Q: The target is the DUF5348 domain-containing protein from Ferroacidibacillus organovorans, and the binder is a 79-residue minibinder.
Target sequence: MTMYYCDHMDRWCVDTGDTPYWLSCGEGFELCVGKLNLPCRIEFAKGWYIIVNDVALALMEHRRYLITLN
Starting binder sequence: QRLRLRFRGRRARRARLRLPRRERRRRLRRLIRLIMRAMIEEIREAIRKGKSPEAVRAVAMKYIDDIIHLIMTQPPPAQ

The predicted pose of the binder on its target:
Amino acid sequence: MTMYYCDHMDRWCVDTGDTPYWLSCGEGFELCVGKLNLPCRIEFAKGWYIIVNDVALALMEHRRYLITLN
Amino acid sequence: QRLRLRFRGRRARRARLRLPRRERRRRLRRLIRLIMRAMIEEIREAIRKGKSPEAVRAVAMKYIDDIIHLIMTQPPPAQ
């Protein structure tokens, strides 16, 4: 699955193939980097970011991210 | 400023926002090494399977693109 930013909603949406799923602040999922599935959590302060491997990383709003929902 | 919604009620993130700079760099390096190790293993597997140089390059570029976009962004400041 991919997540993408919806500017009008100021939210990240997951394209599930069926119904769009809107991520909530604090929600956990897995970020896919190649064959790695990295547990992470999405958060908001001055901008959207994720916490992965105890590191806070800002999300780029024009980038799609490959994820797996739990 | 109509563009941002603040979402409240989550406390766990606060425990991780104020790490010393040295510790943040160390954890980031560890994350990079984890991803690079996975890249190297996938490259080795592609070579072992006899994949073309172009296919091996595609594996590497996919990982590199993810690393660049994931790691080059600044974390947001602590609250």
Structures and rankings alike are computed: each mutant is judged by how its predicted interface scores, not by a binding measurement. The starting design is the first running best. What does the double mutant R16K/E42D do to it?

A: It ranks about the same, so the starting design stays the running best. R16 sits in a loop and has no steady contact with the target, and K16 finds none either. E42, on the first helix, lies against the target's K35, while D42 only grazes it. Aspartate carries the same negative charge on a shorter side chain, which probably explains the weaker contact. The pose also shifts, bringing A38 against the target's K35 and Q74 against its L57, which may make up for the loss.

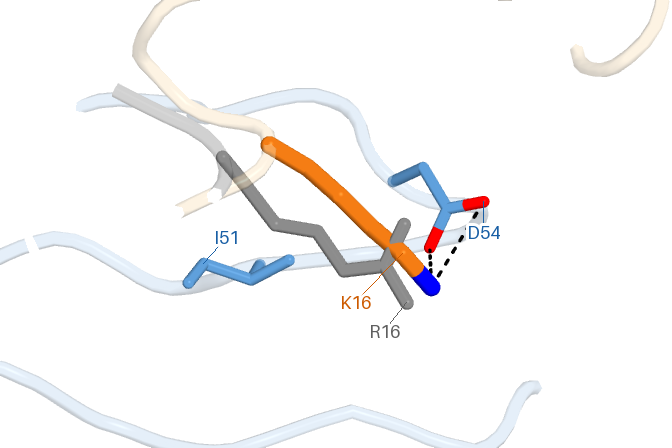
R16K in close-up, old side chain gray and new one orange, with the target's I51 and D54 in blue. The close-ups each come from a single predicted structure, whose polar contacts are dashed; the description keeps to bonds found in a majority of the models.

Q: Next is a mutation near the start of the chain, L3D. How does it compare with the running best?

A: There is no real change in rank, and the running best stands. L3 is in a loop and just brushes the target's D10. D3 loses even that touch. Two acidic side chains would tend to repel each other, which fits the lost contact, but there was very little there to lose.

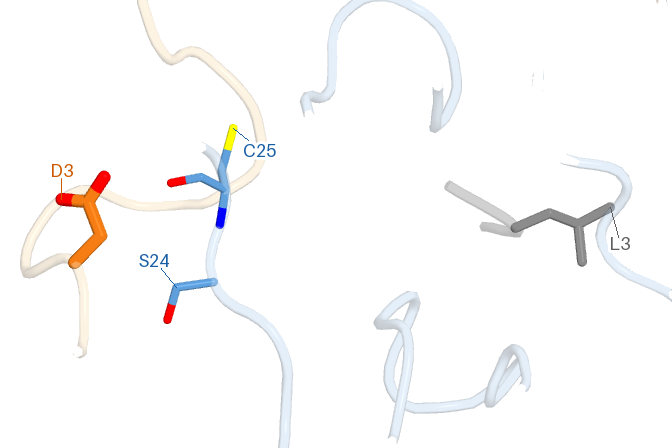
L3D, with the old binder laid onto the new pose and the target's S24 and C25 drawn.

Q: What about the smaller side chain at the same position, together with a change two residues on: L3A/L5I?

A: This mutant is level with the running best, which is kept. A3 gives up the faint touch on the target's D10, as a short side chain might. L5 has no steady contact with the target, and neither does I5. Isoleucine is about as greasy and as large as leucine, so little changes there.

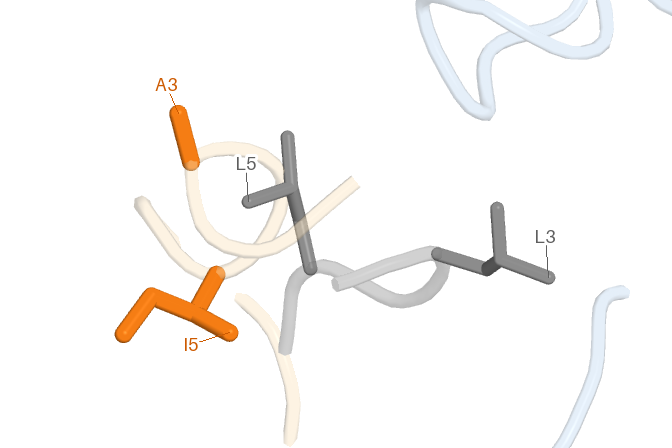
L3A and L5I, with the old binder laid onto the new pose and no target residue close enough to be drawn.

Q: Now the second helix. D65 forms a salt bridge with the target's R63. What happens with D65E?

A: The rank barely moves, and D65 is retained. The negative charge is still there, yet the pose shifts and E65 has no steady contact with the target, so the salt bridge disappears. D66, next door in the running best, also pairs with the target's R63, which may be why losing one of the two partners costs so little.

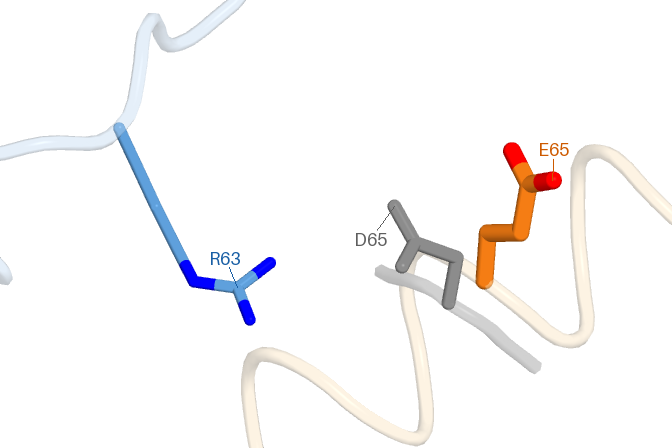
D65E in close-up, with the target's R63 drawn.

Q: Back at position 3, how does L3M fare?

A: It ties with the running best, which remains in place. M3 skims the target's D10 just as L3 does. Both side chains are uncharged and mostly greasy, so neither has much to offer an acidic residue.

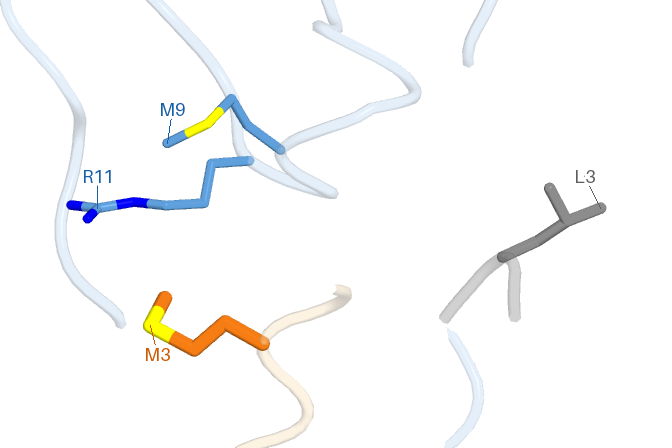
L3M, with the old binder laid onto the new pose and the target's M9 and R11 drawn.

Q: A12 is a loop residue with no steady contact with the target. What does A12P do?

A: It makes no meaningful difference to the rank, and A12 stays. The pose shifts and P12 comes just close enough to graze the target's A45. Proline is bulkier than alanine, which may account for the touch, but so light a contact would not be expected to add much.

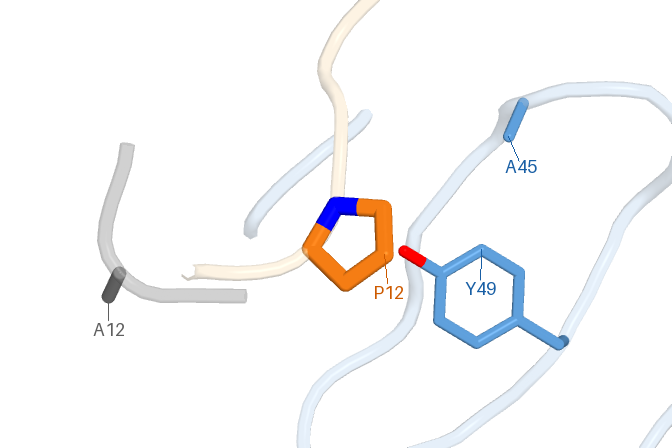
A12P, with the old binder laid onto the new pose and the target's A45 and Y49 drawn.

Q: Two more loop positions without steady contacts are changed together in L17Y/Q79N. What is the result?

A: The double mutant holds level, and the running best is unchanged. Y17 lightly touches the target's Y49, and N79 lightly touches its K46, while the pose shifts. Tyrosine's ring could in principle sit well beside another aromatic residue, but here the two hardly meet.

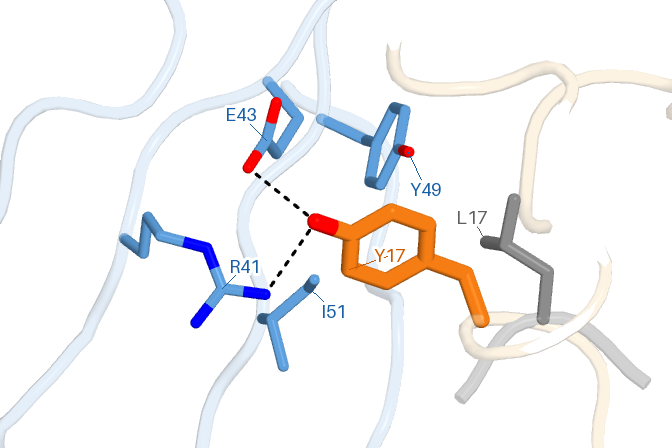
L17Y in close-up, with the target's R41, E43, Y49 and I51 drawn.

Q: And a different side chain at position 12, A12H?

A: The prediction is again about even, so A12 is kept. H12 makes no steady contact with the target, though the pose shifts. Histidine is larger and more polar than alanine, but neither property matters much if the side chain meets nothing.

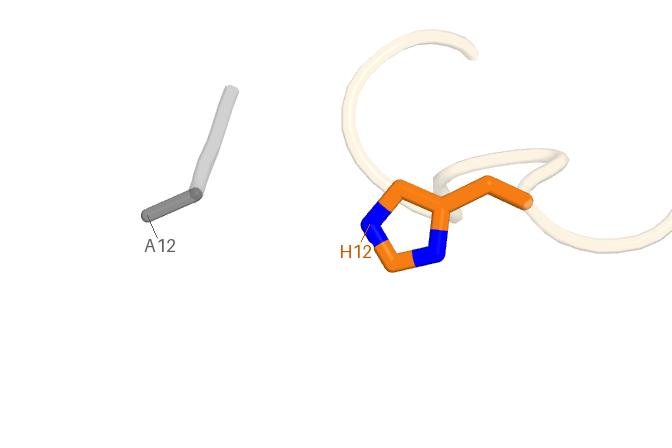
A12H, with the old binder laid onto the new pose and no target residue close enough to be drawn.

Q: The next mutant changes both helices: L31M/L70Q. L31 packs against the target's N53, and L70 against its L57. What follows?

A: This one ranks worse, and both leucines stay. Neither M31 nor Q70 is placed with confidence in the predicted complex, so the new contacts cannot be read. One plausible cause is Q70, which would put a polar side chain where a greasy one faced the target's L57. The two mutations came together, though, so the blame cannot be divided between them.

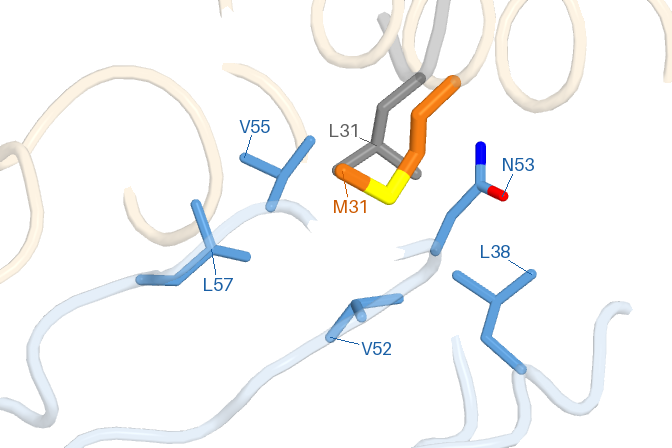
L31M in close-up, with the target's L38, V52, N53, V55 and L57 drawn.

Q: What if L3D returns alongside a loop change, as L3D/R10P?

A: Nothing is gained or lost in rank, and the running best carries on. D3 again drops the faint touch on the target's D10. R10 has no steady contact with the target, nor does P10, although the pose shifts. With neither position engaged, a flat result is unsurprising.

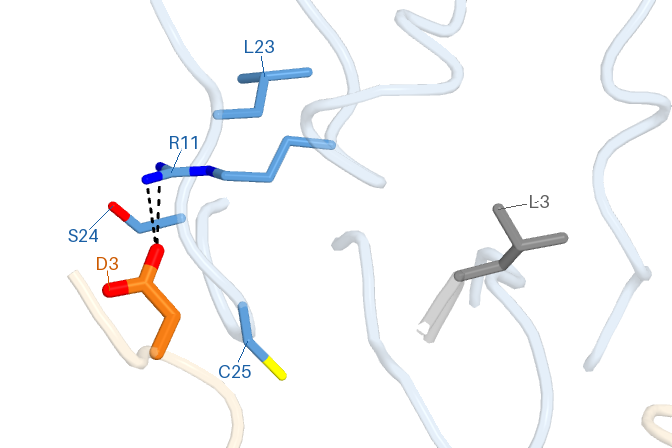
L3D, with the old binder laid onto the new pose and the target's R11, L23, S24 and C25 drawn.

Q: R27, on the first helix, packs against the target's D54 and forms a salt bridge with it. What does R27N do?

A: It ranks better and becomes the new running best. N27 is shorter and uncharged, so the salt bridge goes. In its place, the asparagine side chain hydrogen-bonds to the backbone of D54. Meanwhile the binder's L31 gains a contact with the target's V55. That extra greasy contact may be part of the benefit, since on charge alone the swap looks like a loss.

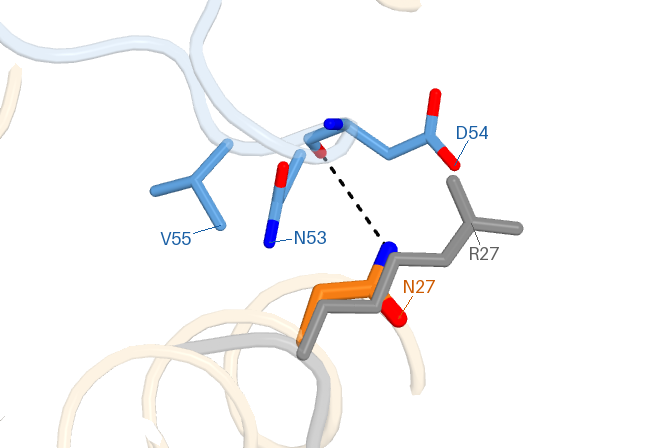
R27N in close-up, with the target's N53, D54 and V55 drawn.

Q: With N27 in place, the end of the second helix and the loop after it are changed: T73N/P75R. How does this mutant do?

A: It is predicted to improve binding, and both mutations are carried forward. T73's side chain hydrogen-bonds to the backbone of the target's A58 and packs on that residue. N73 instead bonds to A58 backbone to backbone, and packs on M60. P75 packs on the target's A56, whereas R75 forms a backbone-to-backbone hydrogen bond with A56 and packs on A58. Proline's backbone has fewer hydrogen-bonding options than arginine's, which may help explain the new bond. The pose shifts too, with H69 reaching the target's L57 and Q74 its V55. The trial does not show which mutation matters more.

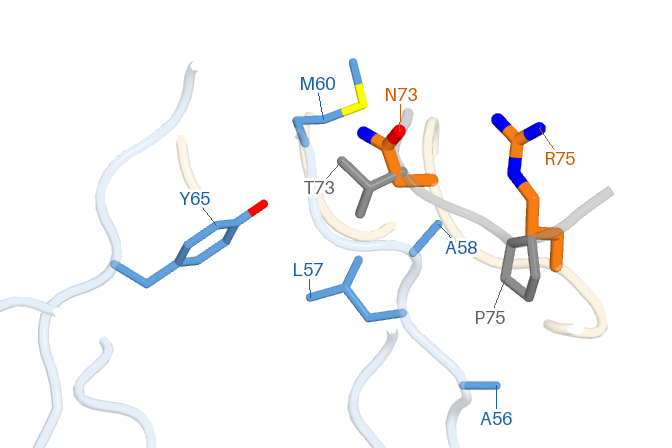
T73N and P75R in close-up, with the target's A56, L57, A58, M60 and Y65 drawn.

Q: On this new running best, what does F7Y do?

A: It leaves the rank about where it was, and F7 stays. In the current pose F7 has no steady contact with the target, and Y7 has none either. Tyrosine adds a polar hydroxyl to the ring, but with no partner nearby it has little chance to help or harm.

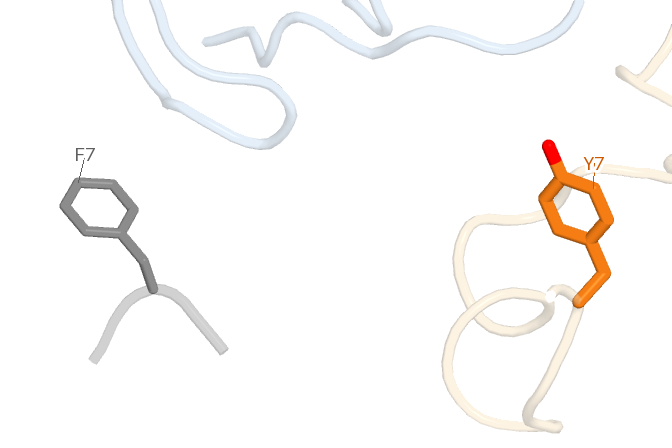
F7Y, with the old binder laid onto the new pose and no target residue close enough to be drawn.

Q: D66 packs on the target's V33 and forms a salt bridge with its R63, while P77, in the final loop, has no steady contact. What about D66M/P77I?

A: This mutant ranks better and takes over as the running best. M66 gives up the salt bridge but packs on the target's L31 and V33, and I77 now packs on the target's Y49. There are losses: I35 leaves the target's V33 and L36, and N73 leaves its M60. A likely reason for the net gain is that greasy side chains suit these largely greasy neighbors better than an acid does. The two mutations were not tested apart, so the credit is shared.

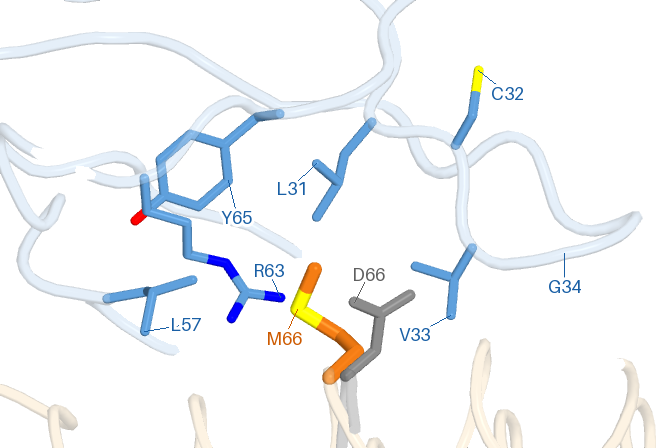
D66M in close-up, with the target's L31, C32, V33, G34, L57, R63 and Y65 drawn.

Q: Next comes A12G/A78P, both in loops. Where does it rank?

A: It comes out even with the running best, which is kept. G12, like A12, touches nothing steadily. A78 merely grazes the target's I51, while P78 packs on its A45 and Y49. I35 also regains the target's L36, and N73 its M60. Against that, R75 loses a hydrogen bond to the backbone of the target's G47, which may offset the added packing.

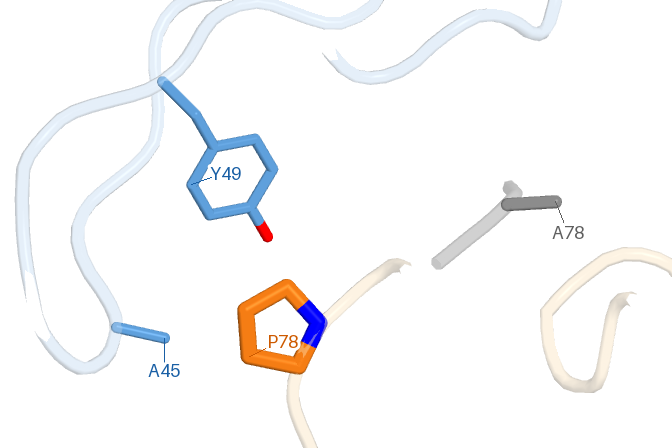
A78P, with the old binder laid onto the new pose and the target's A45 and Y49 drawn.

Q: And R16L/L19R, which swaps the character of two loop positions?

A: The rank is essentially unchanged, so R16 and L19 remain. L16 has no steady contact, as before. L19 just touches the target's D54, and R19 does not touch it at all, even though their opposite charges could attract. R75's hydrogen bond to the backbone of the target's G47 is lost here too. The contacts do not explain why that loss leaves the rank alone.

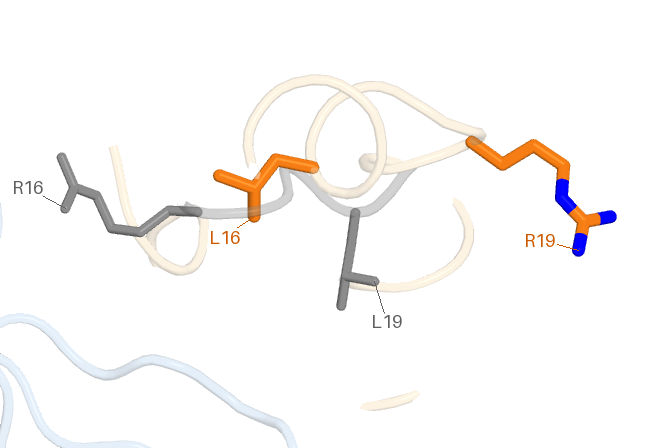
R16L and L19R, with the old binder laid onto the new pose and no target residue close enough to be drawn.

Q: What does L17R/K62I do?

A: It ranks on a par with the running best, which stays as it is. R17 makes no steady contact, and neither did L17. On the second helix, K62 and I62 both skim the target's V33 and G34, so trading a charge for a greasy side chain changes little at what is probably the edge of the contact. F7 gains packing on the target's C25, without a visible benefit in rank.

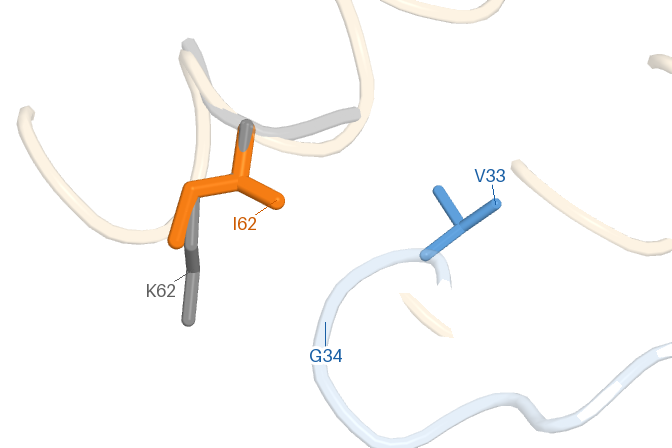
K62I in close-up, with the target's V33 and G34 drawn.

Q: Which design comes out on top, and how far has it come?

A: The best is the one carrying R27N/T73N/P75R/D66M/P77I. It ranks far better than the starting design, and its predicted interface is confident. Whether it binds in reality is unknown.
Final binder sequence: QRLRLRFRGRRARRARLRLPRRERRRNLRRLIRLIMRAMIEEIREAIRKGKSPEAVRAVAMKYIDMIIHLIMNQRPIAQ

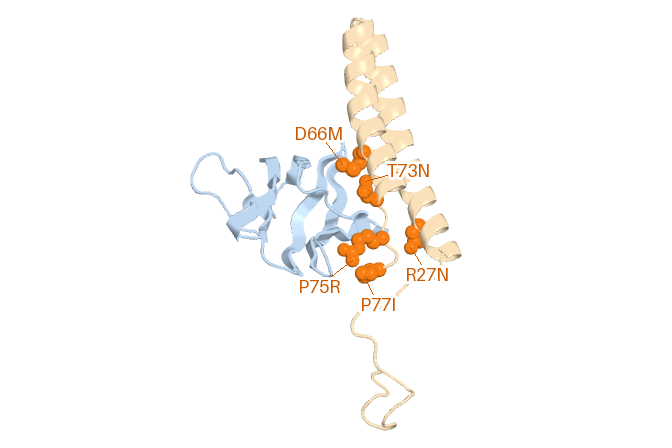
The whole final complex, with the target in pale blue, the binder in pale orange, and the side chains that differ from the start as orange spheres.

Q: So what does this target want from a binder?

A: The predictions favor two helices with greasy side chains at their center. L31 packs on the target's N53 and V55, L70 on its L57, and M66 on its L31 and V33. Keep 31 and 70 greasy: the one mutant that changed them ranked worse, though it changed both at once. At 66, methionine is favored over aspartate, with the caveat that P77I came along with it.

Around that center, polar groups do best where they meet a partner. At 27, a short asparagine that reaches the backbone of the target's D54 is preferred to a charged arginine. Y63 packs on the target's V33 and G34 and hydrogen-bonds to the backbone of K35, but it was never varied. An acid at 65 can pair with the target's R63, yet losing that pair made little difference.

After the second helix, the chain should run close to the target's A56 and A58, where backbone hydrogen bonds form. N73 and R75 do this together, and I77 adds packing on Y49.

Avoid counting on a salt bridge simply because the charges match, and avoid spending mutations on loop positions 3, 12, 16 and 17, where every variant tried ranked about the same.